Designing a minibinder for a DUF427 domain-containing protein

The binder covers a surface made mostly of loops, with a few strand residues among them, on a DUF427 domain-containing protein from Nonomuraea terrae. One loop presents prolines and aromatic rings. Beside it lie tyrosines and a tryptophan, bordered by charged and polar side chains. The binder is a helical miniprotein of 83 residues. All structures and effects on binding described here are computed estimates, and none has been measured.

Target sequence: MKAVAGETVVAEAANEAVVMMEGNVYFPPDSVVAGVLRDSATPYTCPWKGRAQYHDVLVGETVLNDGAWSYPDVNKSAAARVGRDFSGYVAFDGRQVRIEV

Starting binder sequence: GLREEVDAIVRDPGKKAAFIRRLGENFESFPYYLEQIEEVESSPLSDEEKRRRIALILVHFLREQNGQAAEKERILREALRAQ

Predicted structure:
């Protein structure tokens, strides 16, 4: 699976390495291209997954504001519900970044 | 973008109420997010800050509902066109 912003691949992982939730692909942190994420100050806490960290996606000179998010410390109940600890995994905003299989 | 669209909905109390109702009718997970919205509404924050925080909750919820992308976009469009 690949996450693609315009013509730039920003993440790539094997199908078995990602976590699928609610139609979003959550990429392992080591599958994200180095230097493409910048932490955003946008605050949010998901009621079941825990505290979200938003990221801007940097593609050349283009900035996709809040184009990605991760959960740095996934709630134990959420990890149990999903069957995997997805702490630090990165999902991308489908309006800004497309997924290619 | 999505933030600006949701901001426009939240600024209009009638649109906001209708939008929230439609999300609750169509998404089984929305009640948990509604609890967060109600906590913001009852807080000592200014009206502007309440609207900002409610918009963030709705934006994040909508981003996460990518498995029902057509339905969320339809509901969003409906809310933006409402009088």
């Amino acid at each position: 699976m690949k996450a693609v912003a315009g013509e730039t691949v920003v993440a790539e992982a094997a199908n078995e390495a990602v976590v699928m939730m609610e139609g979003n692909v959550y990429f392992p942190p080591d599958s994200v291209v180095a230097g493409v994420l910048r932490d955003s100050a946008t605050p949010y806490t998901c009621p079941w997954k825990g505290r979200a960290q938003y990221h801007d996606v940097l593609v050349g000179e283009t900035v996709l504001n809040d184009g990605a998010w991760s959960y740095p410390d996934v709630n134990k109940s959420a990890a149990a519900r999903v069957g995997r600890d997805f702490s630090g995994y990165v999902a991308f905003d489908g309006r800004q970044v497309r997924i290619e299989v | 973008g999505l933030r600006e669209e949701v901001d426009a909905i939240v600024r209009d109390p009638g649109k906001k109420a209708a939008f929230i109702r439609r999300l609750g009718e169509n998404f089984e997970s929305f009640p948990y997010y509604l609890e967060q919205i109600e906590e913001v509404e009852s807080s000592p924050l200014s009206d502007e800050e309440k609207r900002r925080r409610i918009a963030l909750i709705l934006v994040h919820f909508l981003r996460e509902q990518n498995g029902q992308a057509a339905e969320k976009e339809r509901i969003l469009r409906e809310a933006l066109r409402a009088q």

In the starting model, the binder's helix 3 lies along the target loop that carries Y44 and P47. Helix 4 faces the target's P43, Y44, Y54, W69 and Y71, and the binder loop that follows it runs beside the target's E22. Helices 1 and 5 meet the target's R95. Each variant is made from the best design so far and compared with it, and all substitutions are in the binder.

1. Problem: What does L2I, near the start of helix 1, do to predicted binding? Solution: The variant ranks about the same. The binder's L2 rests against the target's R95, and I2 does too. Leucine and isoleucine are hydrophobic side chains of equal size that differ in where they branch, and either seems able to lie against an arginine's long side chain. The starting design remains the best design so far.

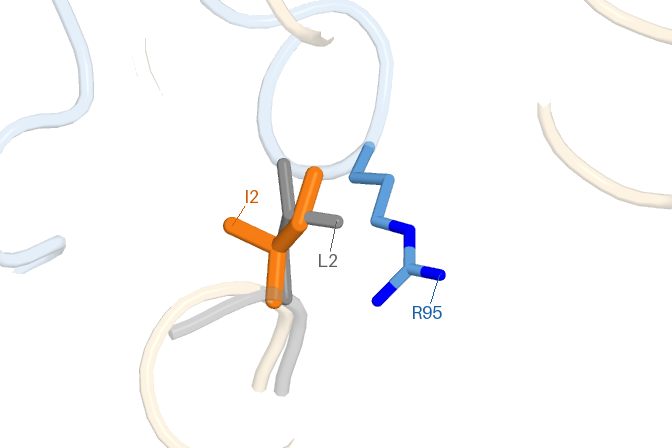
L2I beside the target's R95, with the old side chain in gray, the new one in orange and the target in blue. Here and below, any dashes link polar atoms that lie close in one sampled model; the text follows the consensus of the predictions, so the two can differ.

2. Problem: How does the design respond to S29R in helix 3? Solution: Predicted affinity is essentially unchanged. The binder's S29 only grazes the target's E22. The much longer R29 ends up near the target's R81, a charge of the same sign, and forms no salt bridge with E22. A flexible side chain at the rim can have its charge screened by water, which may be why this costs nothing evident. S29 stays.

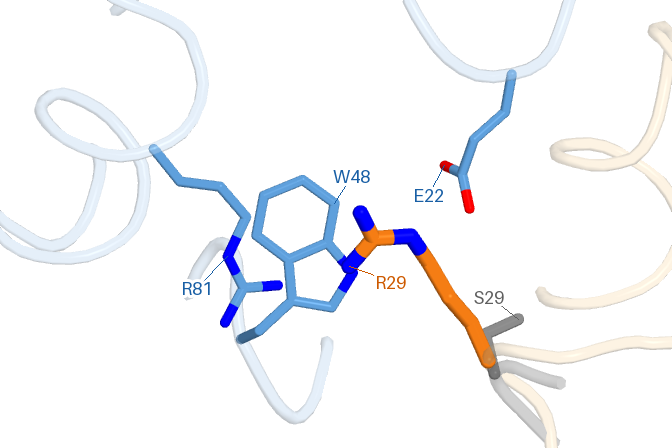
S29R with the target's E22, W48 and R81.

3. Problem: E5K reverses a charge in helix 1. What is the result? Solution: Predicted affinity falls sharply. The binder's E5 forms a salt bridge with the target's R95, whereas K5 puts a positive charge next to that arginine. Farther away, the binder's Y33 loses contact with the target's Y44, and the binder's R63 loses its backbone hydrogen bond to the target's N24. Turning an attraction into a repulsion probably disturbs the way the whole binder sits. E5 is kept.

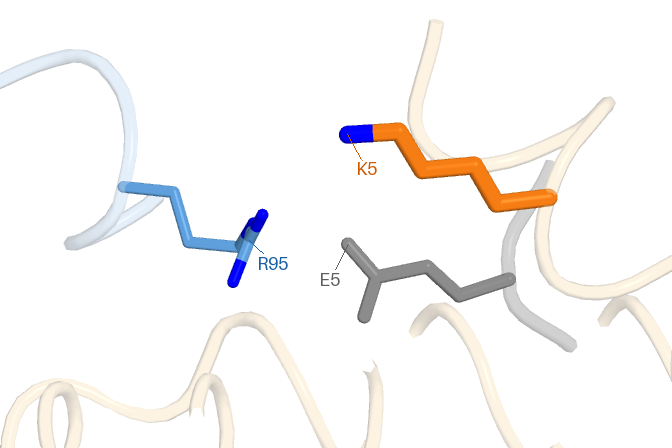
E5K next to the target's R95.

4. Problem: Y33M exchanges an aromatic side chain in helix 3 for a flexible one. How does it fare? Solution: The substitution is predicted to impair binding. The binder's Y33 lies against the target's Y44 and P47, while M33 only brushes Y44. The binder's N66 and G67 also lose their backbone hydrogen bonds to the target's E22, although the binder's Y32 gains a hydrogen bond to the target's R81. A flat ring pairs well with proline and with other rings, and methionine apparently cannot cover the same surface. Y33 stays.

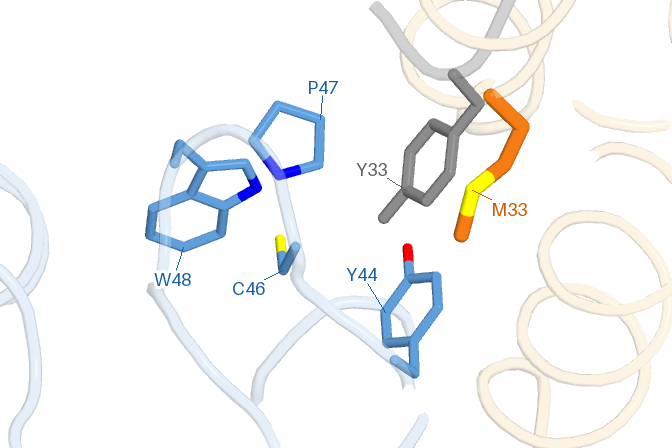
Y33M with the target's Y44, C46, P47 and W48.

5. Problem: What follows from E64N at the end of helix 4? Solution: The variant ranks lower. The binder's E64 makes a salt bridge with the target's K49, hydrogen bonds to Y26 and Y71, and a backbone hydrogen bond to N24. It also leans on the target's W69 and sits near the like-charged E22. The shorter, neutral N64 has only glancing contact with the target's E22, N24 and G94, and the binder shifts position. In the new pose the binder's R63 engages the target's D66 and G94, but the E5 salt bridge to the target's R95 is gone, and the binder's Y32 and Y33 leave the target's P47 and Y44, respectively. The glutamate's network seems to be worth more than relief from the nearby negative charge, and E64 is retained.

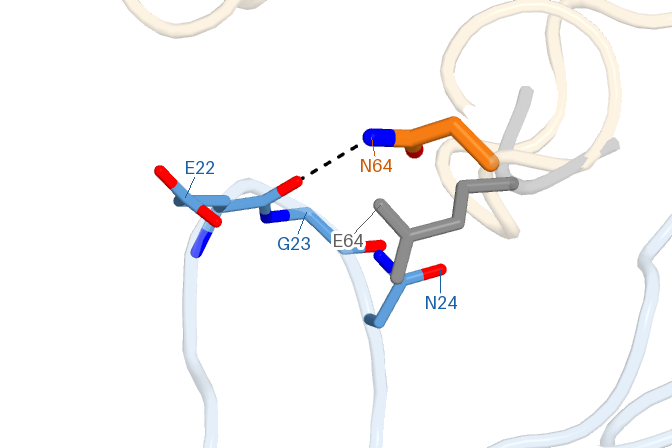
E64N near the target's E22, G23 and N24, with the old binder laid onto the new pose.

6. Problem: What is the effect of F19L in helix 2? Solution: It is expected to hurt a great deal. Neither F19 nor L19 is in steady contact with the target, so direct contacts do not explain this. The changes appear in helix 3, where Y33 comes away from the target's Y44 and P47, Q36 loses its hydrogen bond to the target's T45 backbone, and Y32 picks up the target's W48. One possibility is that the phenylalanine supports the binder's own core, and that a smaller residue lets helix 3 settle differently. F19 stays.

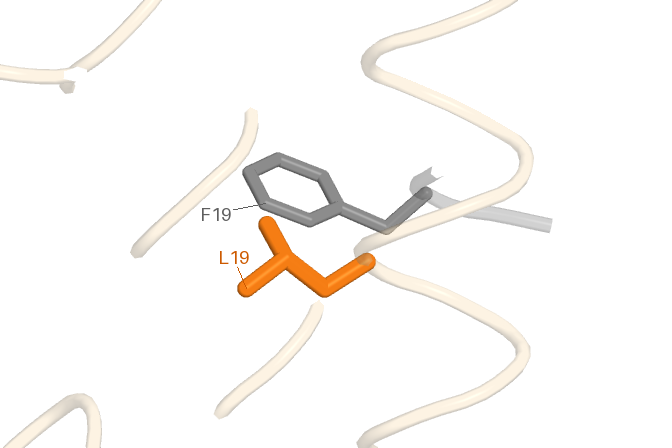
F19L, with no target residue close enough to be drawn.

7. Problem: E64D keeps the negative charge and shortens the side chain by one carbon. How does it compare? Solution: Predicted affinity decreases greatly. No reliable bound arrangement emerges, so there are no new contacts to set against those of E64. Aspartate may simply be too short to reach the target's K49 and Y71 from this helix. Both shorter residues tried here rank lower, which suggests that the position needs glutamate's reach and that charge alone is not enough. E64 remains.

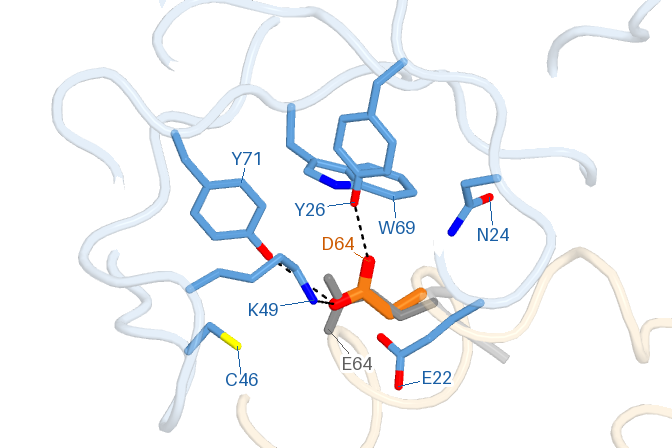
E64D with the target's E22, N24, Y26, C46, K49, W69 and Y71.

8. Problem: L56Y puts a larger side chain in helix 4. What happens? Solution: Predicted affinity falls. The binder's L56 sits against the target's P43, and Y56 touches both P43 and T42. However, the binder's Y33 loses the target's Y44 and P47, and the binder's Q36 loses its hydrogen bond to the target's T45 backbone. The bulky ring may prop the binder away from the rest of that loop, so that a local gain costs more elsewhere. The leucine is kept.

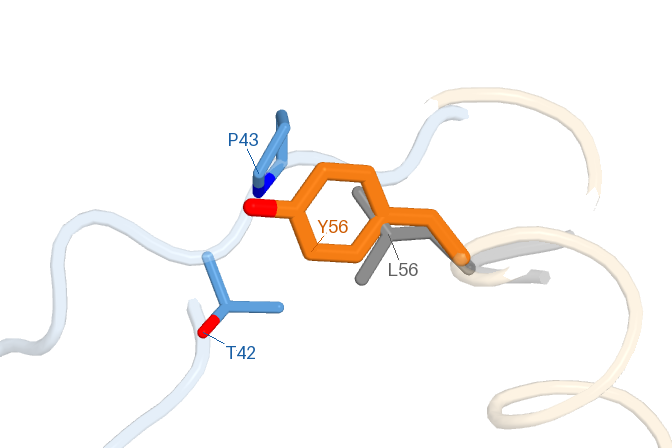
L56Y against the target's T42 and P43.

9. Problem: What does the charge reversal R52E in helix 4 do? Solution: The ranking hardly moves. The binder's R52 just skims the target's P43, and E52 has no lasting contact with the target. Unlike E5, this residue has no charged partner across the interface, which probably explains why either sign is tolerated. The best design so far keeps R52.

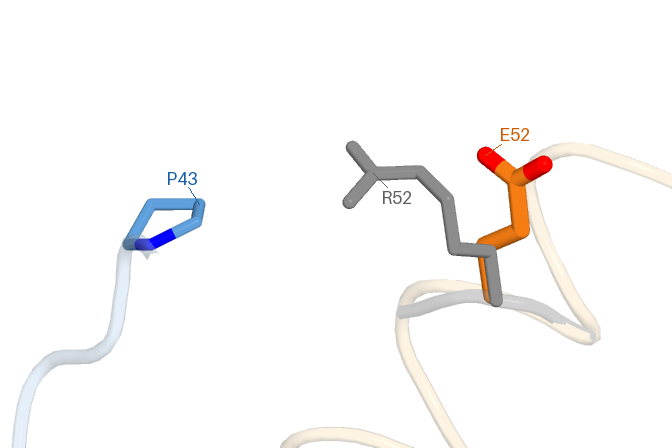
R52E near the target's P43.

10. Problem: I57S replaces a hydrophobic residue in helix 4 with a small polar one. What is the outcome? Solution: The substitution is predicted to improve binding. The binder's I57 presses against the target's Y44, while S57 makes only light contact with it. The binder's E64 also gives up its hydrogen bond to the target's Y26 and its contact with W69. These are all losses, so the contacts do not account for the gain. Perhaps the smaller side chain leaves Y44 more room among the binder's other residues. This variant becomes the best design so far, and S57 is carried forward.

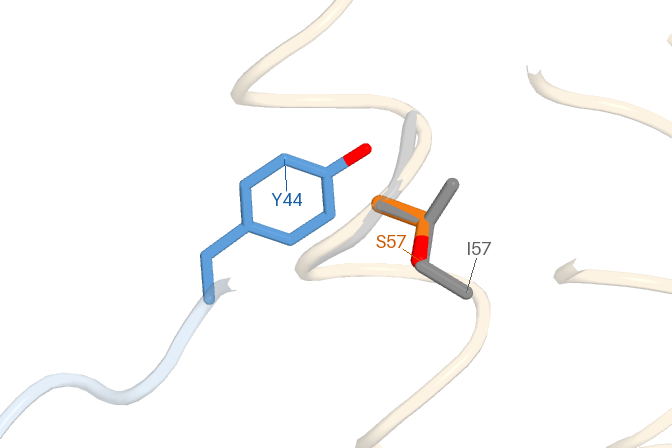
I57S beside the target's Y44.

11. Problem: With S57 in place, how does Q36N in helix 3 perform? Solution: It ranks lower. The binder's Q36 hydrogen bonds to the target's Y44 and to the backbone of T45. N36 makes neither bond and only grazes the target's T45 and P47. Asparagine has the same amide group on a shorter stalk, so the likely problem is reach, since hydrogen bonds tolerate little change in distance. Q36 stays.

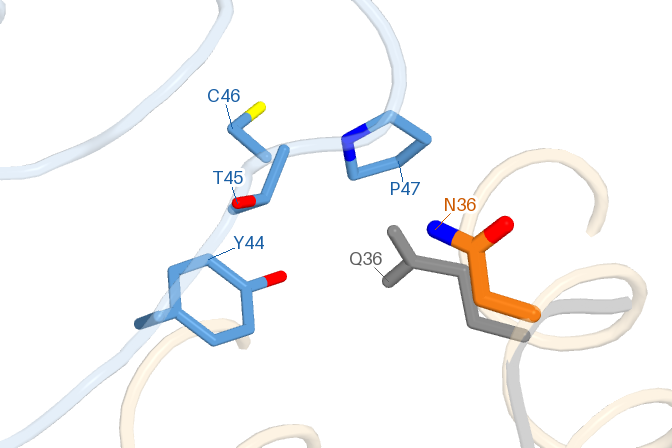
Q36N with the target's Y44, T45, C46 and P47.

12. Problem: What comes of L2Q, which puts a polar residue in helix 1? Solution: Predicted affinity decreases steeply. Q2 still lies against the target's R95, as L2 does, so the local contact does not explain the drop. Elsewhere the binder's Y33 leaves the target's P47, its Q36 loses the hydrogen bond to the target's Y44, and its E64 loses the backbone bond to the target's N24. Meanwhile the binder's R52 and L56 gain contact with the target's P43 and T42, respectively. Since isoleucine is tolerated here, a hydrophobic side chain may be needed to hold helix 1 in place and keep the binder properly seated. L2 is retained.

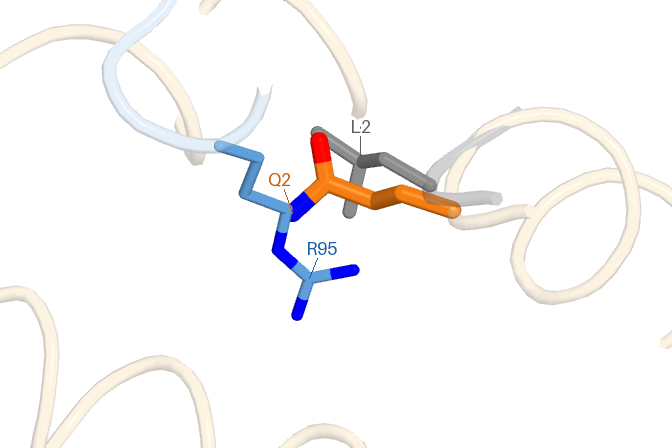
L2Q next to the target's R95.

13. Problem: Q36R lengthens a helix 3 side chain and gives it a positive charge. How does it fare? Solution: The substitution is expected to hurt. R36 rests on the target's P47 but lacks the glutamine's hydrogen bonds to the target's Y44 and T45. The binder's E64 regains its hydrogen bond to the target's Y26, which evidently does not compensate. With both a shorter and a longer residue ranking lower, glutamine appears to offer the length and bonding geometry that suit this loop, and it is kept.

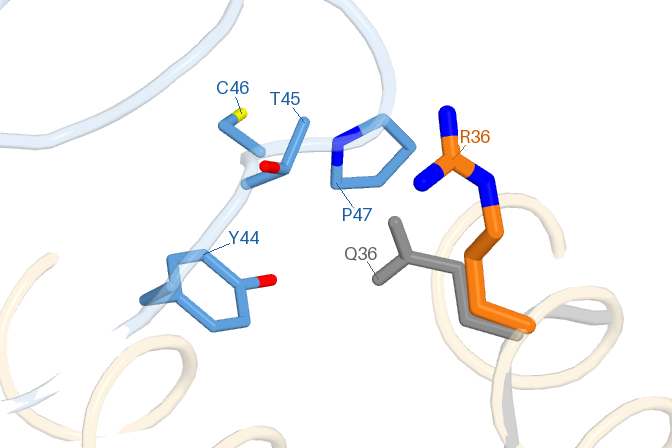
Q36R with the target's Y44, T45, C46 and P47.

14. Problem: What is the effect of H60V in helix 4? Solution: The variant ranks far lower, and its bound position cannot be predicted with any confidence. The binder's H60 nestles among the target's Y44, Y54 and W69 and hydrogen bonds to Y54 and Y71. Histidine combines a flat ring, suited to aromatic neighbors, with nitrogens that can pair with tyrosine hydroxyls. Valine offers neither and is also less comfortable in a helix, so it probably removes a central anchor. H60 stays.

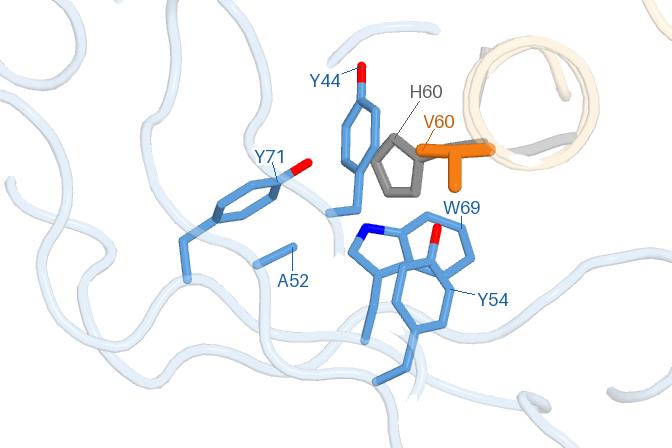
H60V among the target's Y44, A52, Y54, W69 and Y71.

15. Problem: Y32L trades an aromatic residue in helix 3 for an aliphatic one. What is the result? Solution: Predicted affinity rises. The binder's Y32 lies against the target's P47, whereas L32 contacts both P47 and W48. The compact, wholly hydrophobic leucine seems to fit the surface formed by the proline and tryptophan better than tyrosine does, and no other contact is lost. This variant becomes the best design so far, carrying L32 along with S57.

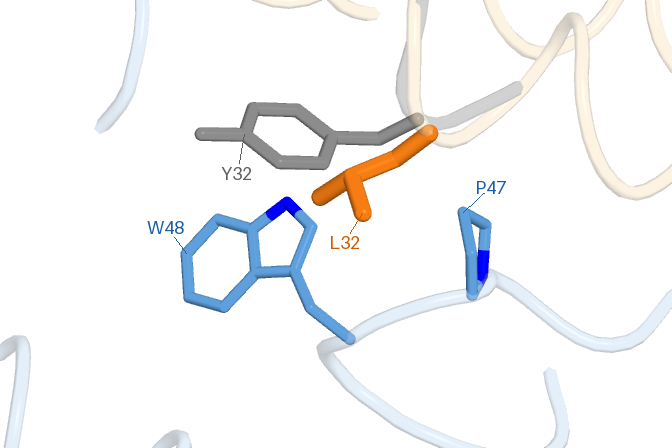
Y32L against the target's P47 and W48.

16. Problem: What does R77A in helix 5 do? Solution: It makes no appreciable difference to predicted affinity. Neither R77 nor A77 has a steady contact with the target. Alanine suits a helix, and the arginine's length and charge appear to contribute little to the modelled complex. The substitution is not carried forward.

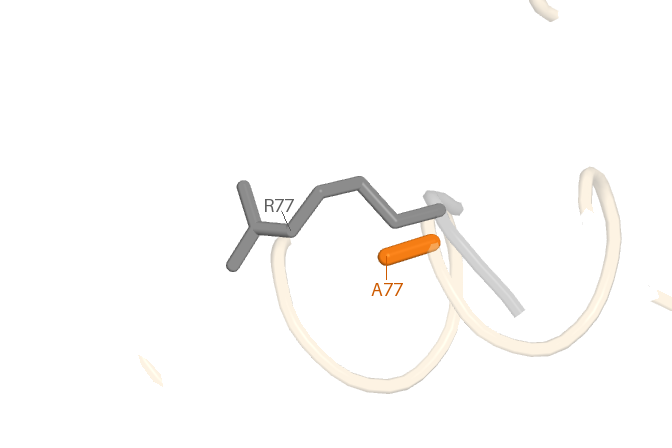
R77A, with no target residue near enough to be shown.

The best design overall is Y32L/I57S. It ranks far higher than the starting design, and its interface is predicted with confidence.

Final binder sequence: GLREEVDAIVRDPGKKAAFIRRLGENFESFPLYLEQIEEVESSPLSDEEKRRRIALSLVHFLREQNGQAAEKERILREALRAQ

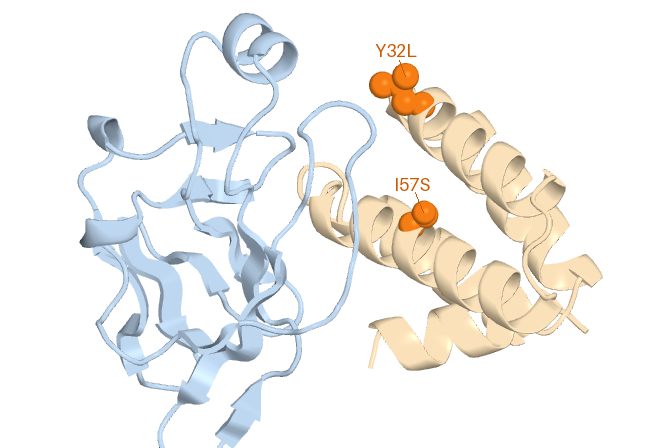
The whole final complex, with the target in pale blue, the binder in pale orange and the side chains that differ from the start as orange spheres.

The predictions favor a binder anchored by helix 4, with H60 set among the target's aromatic residues and a full-length glutamate at position 64 reaching the target's K49 and Y71. Along the target loop from P43 to W48, they favor leucine at binder position 32, tyrosine at 33, glutamine at 36, leucine over tyrosine at 56, and serine over isoleucine at 57. Facing the target's R95, they favor a hydrophobic residue at position 2 and a negative charge at position 5. The final model also has the binder's R63 paired with the target's D93, its E73 with the target's R95, and its Q65 to G67 loop hydrogen bonded to the target's E22, though no variant tests these positions.

Binder positions 29, 52 and 77 tolerate the substitutions tried. The changes that the predictions argue against are shortening E64, replacing H60 with valine, altering the length of Q36, removing the ring at 33, adding bulk at 56, making position 2 polar and putting a positive charge at 5. They also favor keeping F19, even though it has no steady contact with the target.